Amino acid replacements in a minibinder against an RCK N-terminal domain-containing protein

The target is an RCK N-terminal domain-containing protein from Bacilli, possibly represented here by a single domain. Its binding site combines β-strands with largely hydrophobic helical surfaces and several charged side chains.

Target sequence: MANSHQQQSFAVLGLGKFGMALPMALLQADQDVFLVIDSNEEVVNDVAHLVTHAVIADATDEDELRDLDIGSFDHVFVTMGENVEGSIITTMLAKKIGAPDVTTRANN

Starting binder, 79 residues: MNILEAEVNIVAPNPDNPDQDILMRVTLYMDEDTHEVKMEVLKQRKVPPPDFVFELPGGRYIAFTEGGPILIEFDDVDQ

The two are predicted to dock like this:
């Protein structure tokens, strides 16, 4: 049940090579609400039971990010994966839309 | 031409030490038409490799590592 302690919201854009490890780490940290986006349906289906929302979407599409209300999340984490240009685009779009904290993981 | 400018965080492997990552605060500049990117590193710090990192109020960070969450601050002195 919701109680009186402070709730923060998280969005993870792309799971990349980490698979389910990232959402599992968030659950172990006892976080209440988060969104996961990946373009791969199988990846999304694998994590759907662990997160509040798991969505198949293109994180480089500004309209899709706006529809998901990315700017309302307290924390956004972007994985750079194989598509470095796409990850930079996603990072900049999240800030443009209004997300206050955007962190991007670079693989190298 | 339109240039997007944003201050964001990047975490990346340390090429000199595979057991460490580098957490960076950066300014990114992206040309919306060409997607060319320039980056200015404002601050950086070596960190234990996190699964992910989030910014807290006041310029601190919480990093979730295999050993649990840790609190990270950038140093006040010049690099």

All structures and effects on binding described here are computed predictions, not laboratory measurements. Each mutant is compared with the parent sequence, the best design up to that point, and replacements always refer to the binder.

(1) Here E55Q and R60E are examined. Predicted binding is enhanced. Binder E55, on strand 4, holds a negative charge close to target D101. Glutamine keeps the backbone hydrogen bond to D101 without that charge, which plausibly relieves repulsion. Binder position 60 has no stable target contact before or after, although its contribution cannot be separated. The mutant becomes the parent sequence.

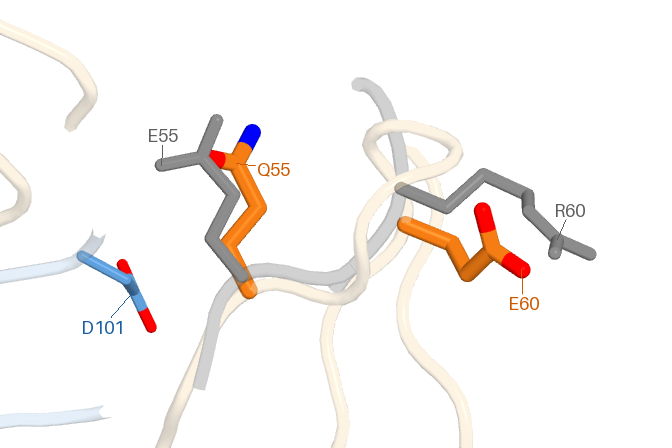
E55Q and R60E with target D101; in close-ups, old side chains are gray, new ones orange and target residues blue. Throughout, dashed lines are the polar contacts of just the one model drawn; some don't hold up in repeat predictions, and the text doesn't count them.

(2) Swapped into the parent sequence, I10Y, F52V and F54V impair modelled binding. Binder Y10 packs against target M80, T104 and A106, where isoleucine only grazes the last two. Binder V52 still meets target L22, L26 and F77, and binder V54 still meets target F10 and H75, but valines probably fill this hydrophobic surface less well than phenylalanines. The parent is retained.

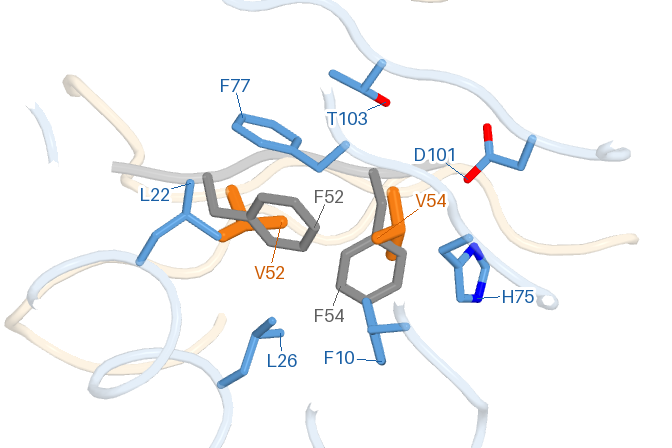
F52V and F54V with target F10, L22, L26, H75 and F77.

(3) When P50A, F54Y and Q55P are applied, binding is expected to weaken. Binder A50 and Y54 preserve the contacts of the residues they replace. Binder P55 rests against target H75 and D101 but loses the backbone hydrogen bond to D101, and the bond from binder V53 to target T103 also disappears. Proline lacks an amide hydrogen and may distort strand 4. The mutant is set aside.

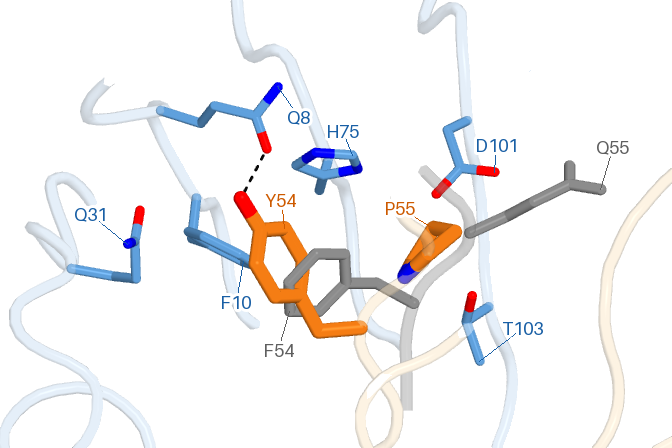
F54Y and Q55P with target F10, H75, D101 and T103.

(4) Should the binder carry D21H and F52H, its predicted affinity falls sharply. Binder position 21 gives up its salt bridge with target R105, and position 52 no longer engages target L22, L26 and F77. The binder also shifts, losing backbone hydrogen bonds to target T103 and R105. Histidine probably supplies neither the negative charge nor the nonpolar surface these sites suit. Neither replacement is kept.

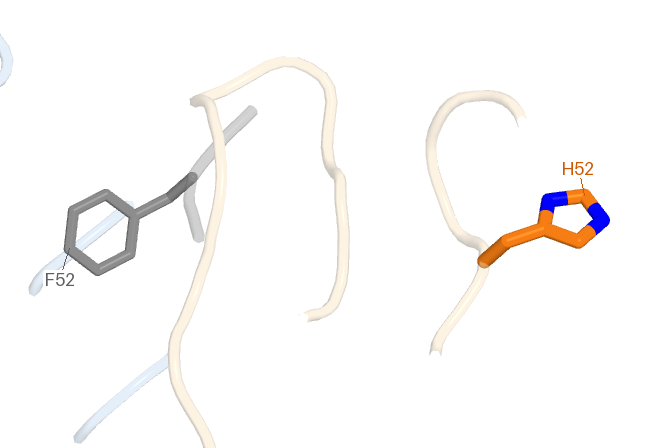
F52H, with the parent overlaid on the mutant's pose and no target residue near enough to draw.

(5) Here V8Q and P50Y are examined. Computed binding is greatly diminished. Binder Q8 remains against target T91 and K95 and adds hydrogen bonds to K95 and the V102 backbone, while binder Y50 loses proline's backbone bond to target R105. The binder moves, and its N9 loses hydrogen bonds to target D101 and V102. The new polar contacts apparently do not compensate for the disturbed strand pairing. The parent stands.

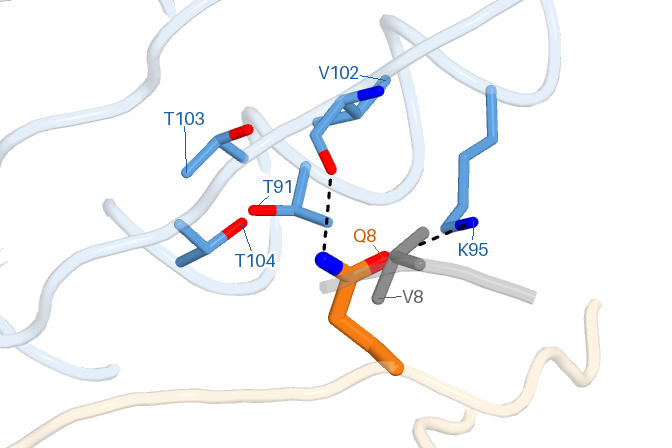
V8Q with target T91, K95, V102, T103 and T104.

(6) Introduced into the parent sequence, E32L and L56Y impair predicted binding. Binder loop residue E32 forms a salt bridge with target K96, whereas leucine makes no lasting contact. Binder position 56 only brushes the target with either side chain, so the lost charge pair is the likelier cause. Both replacements are dropped.

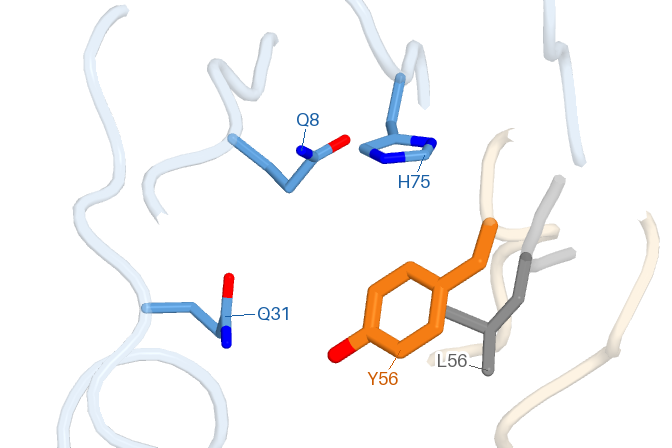
L56Y with target Q8, Q31 and H75.

(7) When A6M, D21Q and V53H are applied, binding is predicted to weaken greatly. The mutant cannot be placed reliably on the target, so its contacts are unknown. In the parent, binder A6 lies against target M92 and K95, where methionine might be too large. Glutamine also lacks the charge that pairs binder D21 with target R105. The parent is retained.

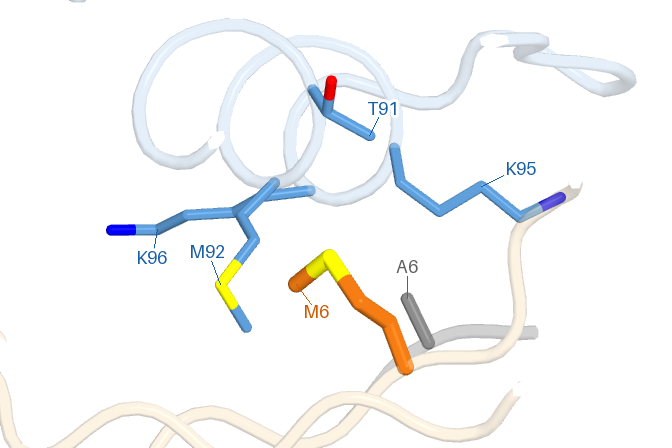
A6M with target T91, M92, K95 and K96.

(8) Should the binder carry H35F, V37I and V53P, its modelled affinity falls steeply. Binder I37 maintains contact with target I88, but binder F35 loses histidine's hydrogen bond to target E85 and its packing against I89. Binder P53 loses the backbone bond to target T103, consistent with proline suiting this strand poorly. None is carried forward.

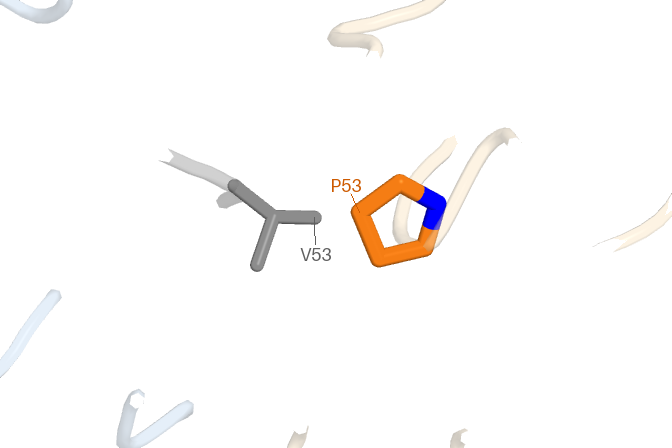
V53P, with the parent overlaid on the mutant's pose and no target residue near enough to draw.

(9) Here R45K, F54I and G67Q are examined. Predicted binding is enhanced. Binder positions 45 and 67 stay off the interface, while I54 takes over the packing against target F10 and H75. Binder P13, D51 and F52 gain contacts with target N108, A25 and A29, respectively, although binder A12 and V53 lose theirs with target A106 and T103. The β-branched isoleucine may favor the strand and let its neighbors settle, but its effect is not isolated. This mutant becomes the parent sequence.

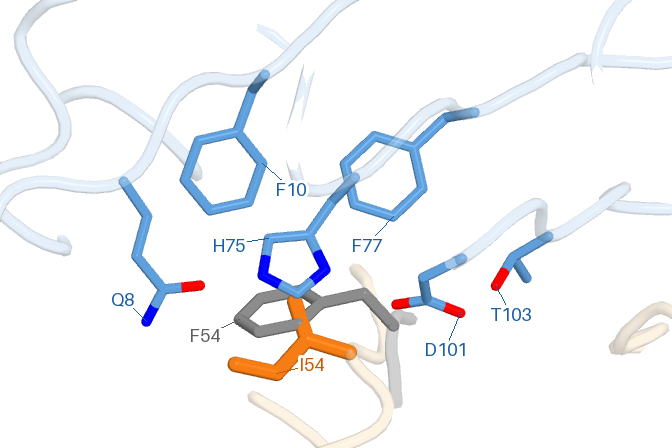
F54I with target F10, H75, F77, D101 and T103.

(10) Swapped into the parent sequence, V47I, F64M and I72V leave computed binding about the same. Binder position 64 loses contact with target A29, while binder I54 gains contact with target F77, possibly an even exchange. Binder positions 47 and 72 remain without stable contacts. The parent stands.

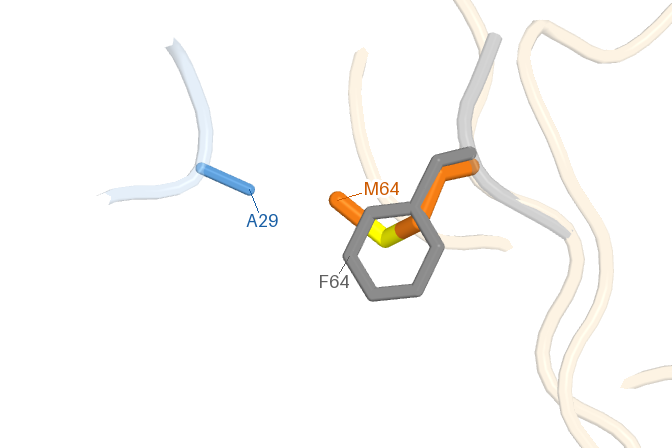
F64M with target A29.

(11) When H35K and F52V are applied, binding is expected to weaken. Despite its positive charge, binder K35 reproduces neither histidine's hydrogen bond to target E85 nor its packing against I89. Binder V52 retains target L22, L26 and F77 but no longer reaches A25 and A29. Either loss could explain the result, and the mutant is set aside.

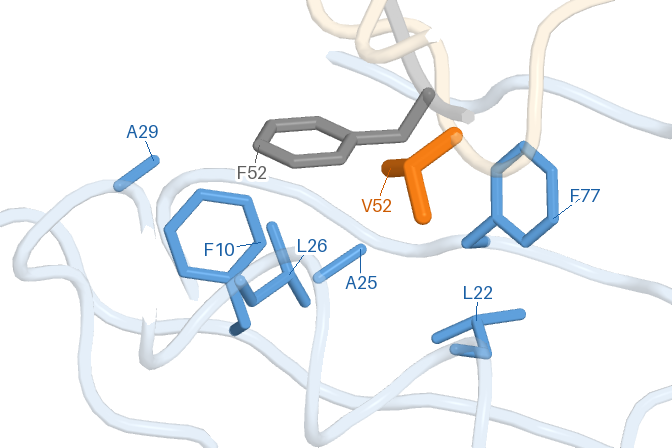
F52V with target L22, A25, L26, A29 and F77.

(12) Should the binder carry V8A and F52T, its predicted affinity drops sharply. Binder A8 only grazes the target where valine fits against target T91 and K95. Of the target patch covered by binder F52, threonine retains only L22. The pose changes, and binder Q55 loses its backbone bond to target D101. Reduced hydrophobic bulk probably loosens both regions. Neither replacement is kept.

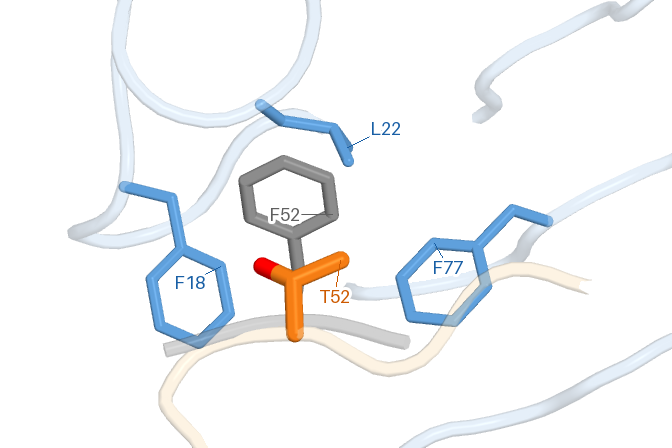
F52T with target F18, L22 and F77, the parent overlaid on the mutant's pose.

(13) Here N2R and F64M are examined. Modelled binding is essentially unaffected. Binder position 2 does not engage the target with either residue. As in mutant 10, binder position 64 releases target A29 and binder I54 gains target F77, suggesting that the ring at 64 is dispensable. The parent is retained.

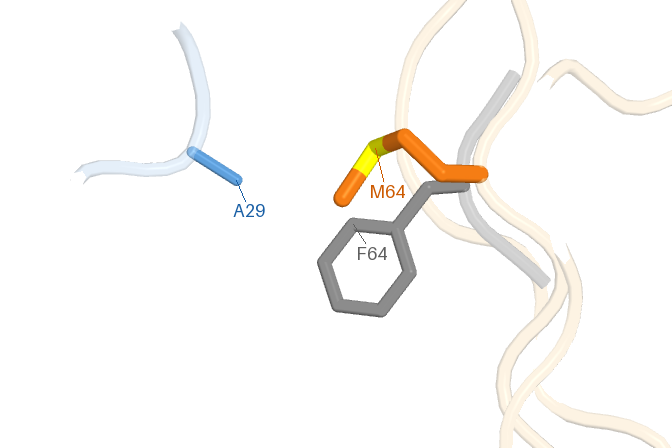
F64M with target A29.

(14) Placed in the parent sequence, E5Y, L28T and I54L severely impair predicted binding. The contacts do not explain this: binder position 5 still brushes target M92, position 28 still packs against it, and position 54 still meets target F10 and H75. A polar threonine beside methionine, or leucine's different shape, may contribute. The mutant is discarded.

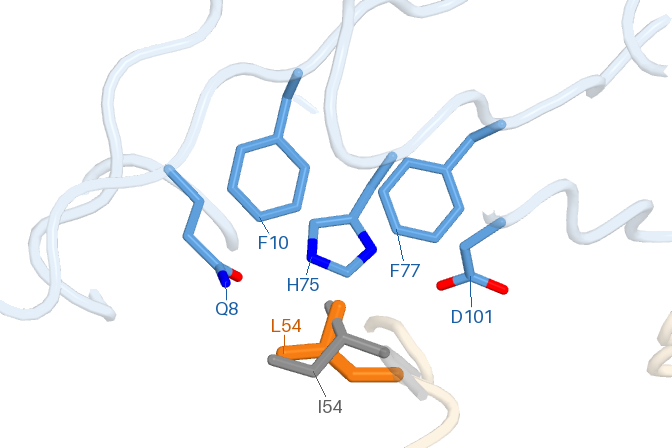
I54L with target Q8, F10, H75, F77 and D101.

(15) When N9H and Q55H are applied, binding is expected to weaken markedly. Binder H9 keeps the backbone pairing with target V102 and T104 but loses asparagine's hydrogen bonds to D101 and T103. Binder H55 retains its backbone bond to target D101 and adds packing there, making position 9 the more probable cause. The parent stands.

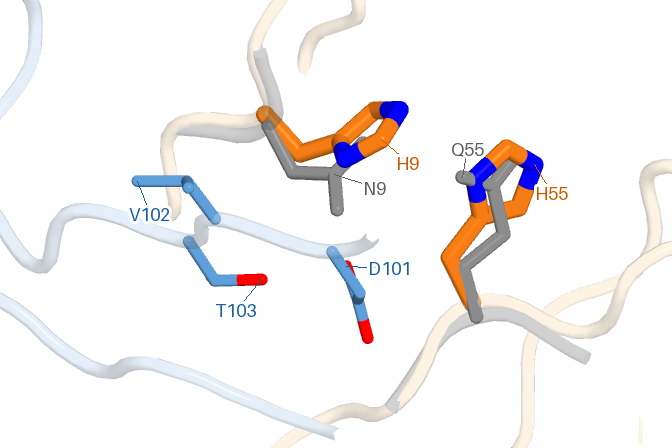
N9H and Q55H with target D101, V102 and T103.

(16) Should the binder carry V26A, P49K and F74L, its predicted affinity rises. None of these positions contacts the target consistently, before or after, and the only new feature is the approach of binder R25 to the similarly charged target K95. The contacts do not account for the gain, which may be indirect. All three replacements are kept.

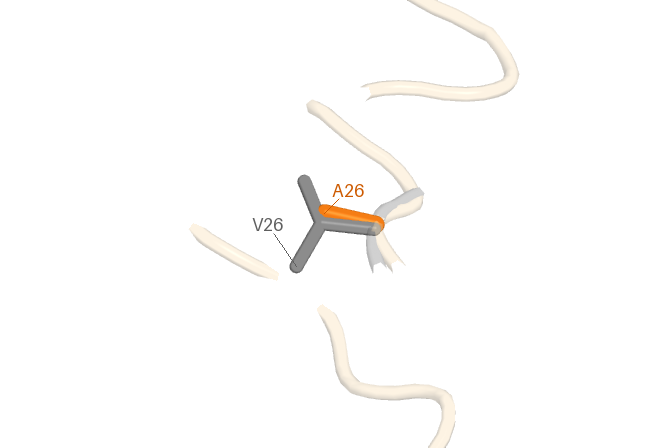
V26A, with no target residue near enough to draw.

Mutant 16 is the best design overall, carrying V26A, R45K, P49K, F54I, E55Q, R60E, G67Q and F74L. Its interface is confidently modelled, and its predicted binding is far better than that of the starting binder.

Final sequence: MNILEAEVNIVAPNPDNPDQDILMRATLYMDEDTHEVKMEVLKQKKVPKPDFVIQLPGGEYIAFTEQGPILIELDDVDQ

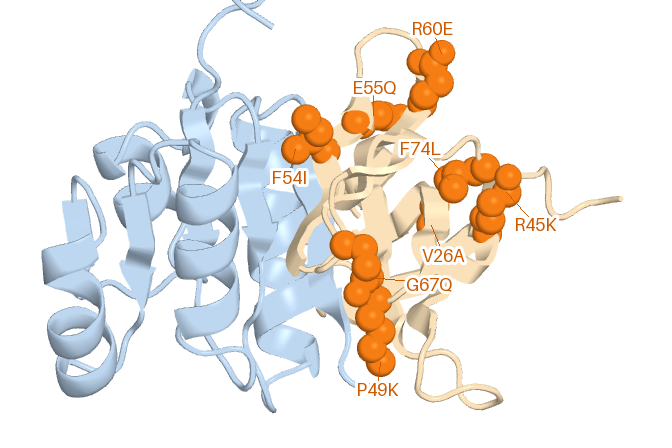
The final complex, with the target pale blue, the binder pale orange and side chains that differ from the start as orange spheres.

Because every mutant combines replacements, preferences at single positions are inferred. The predictions favor a binder whose first strand pairs through N9 and V11 with target V102, T104 and A106, with asparagine at 9 also bonding to target D101 and T103. Compact nonpolar side chains at binder 6 and 8, with leucine at 28, suit the target helix bearing T91, M92 and K95. On strand 4, the predictions favor phenylalanine at 52 across target L22, A25, L26, A29 and F77, isoleucine at 54 against target F10 and H75, and neutral glutamine at 55 beside target D101.

They also favor acidic residues at binder 21 and 32, opposite target R105 and K96, and histidine at 35 against target I89, while position 64 tolerates methionine. They disfavor proline at binder 53 or 55, smaller or polar side chains at 8 or 52, and loss of the salt bridges or of the N9 side-chain hydrogen bonds.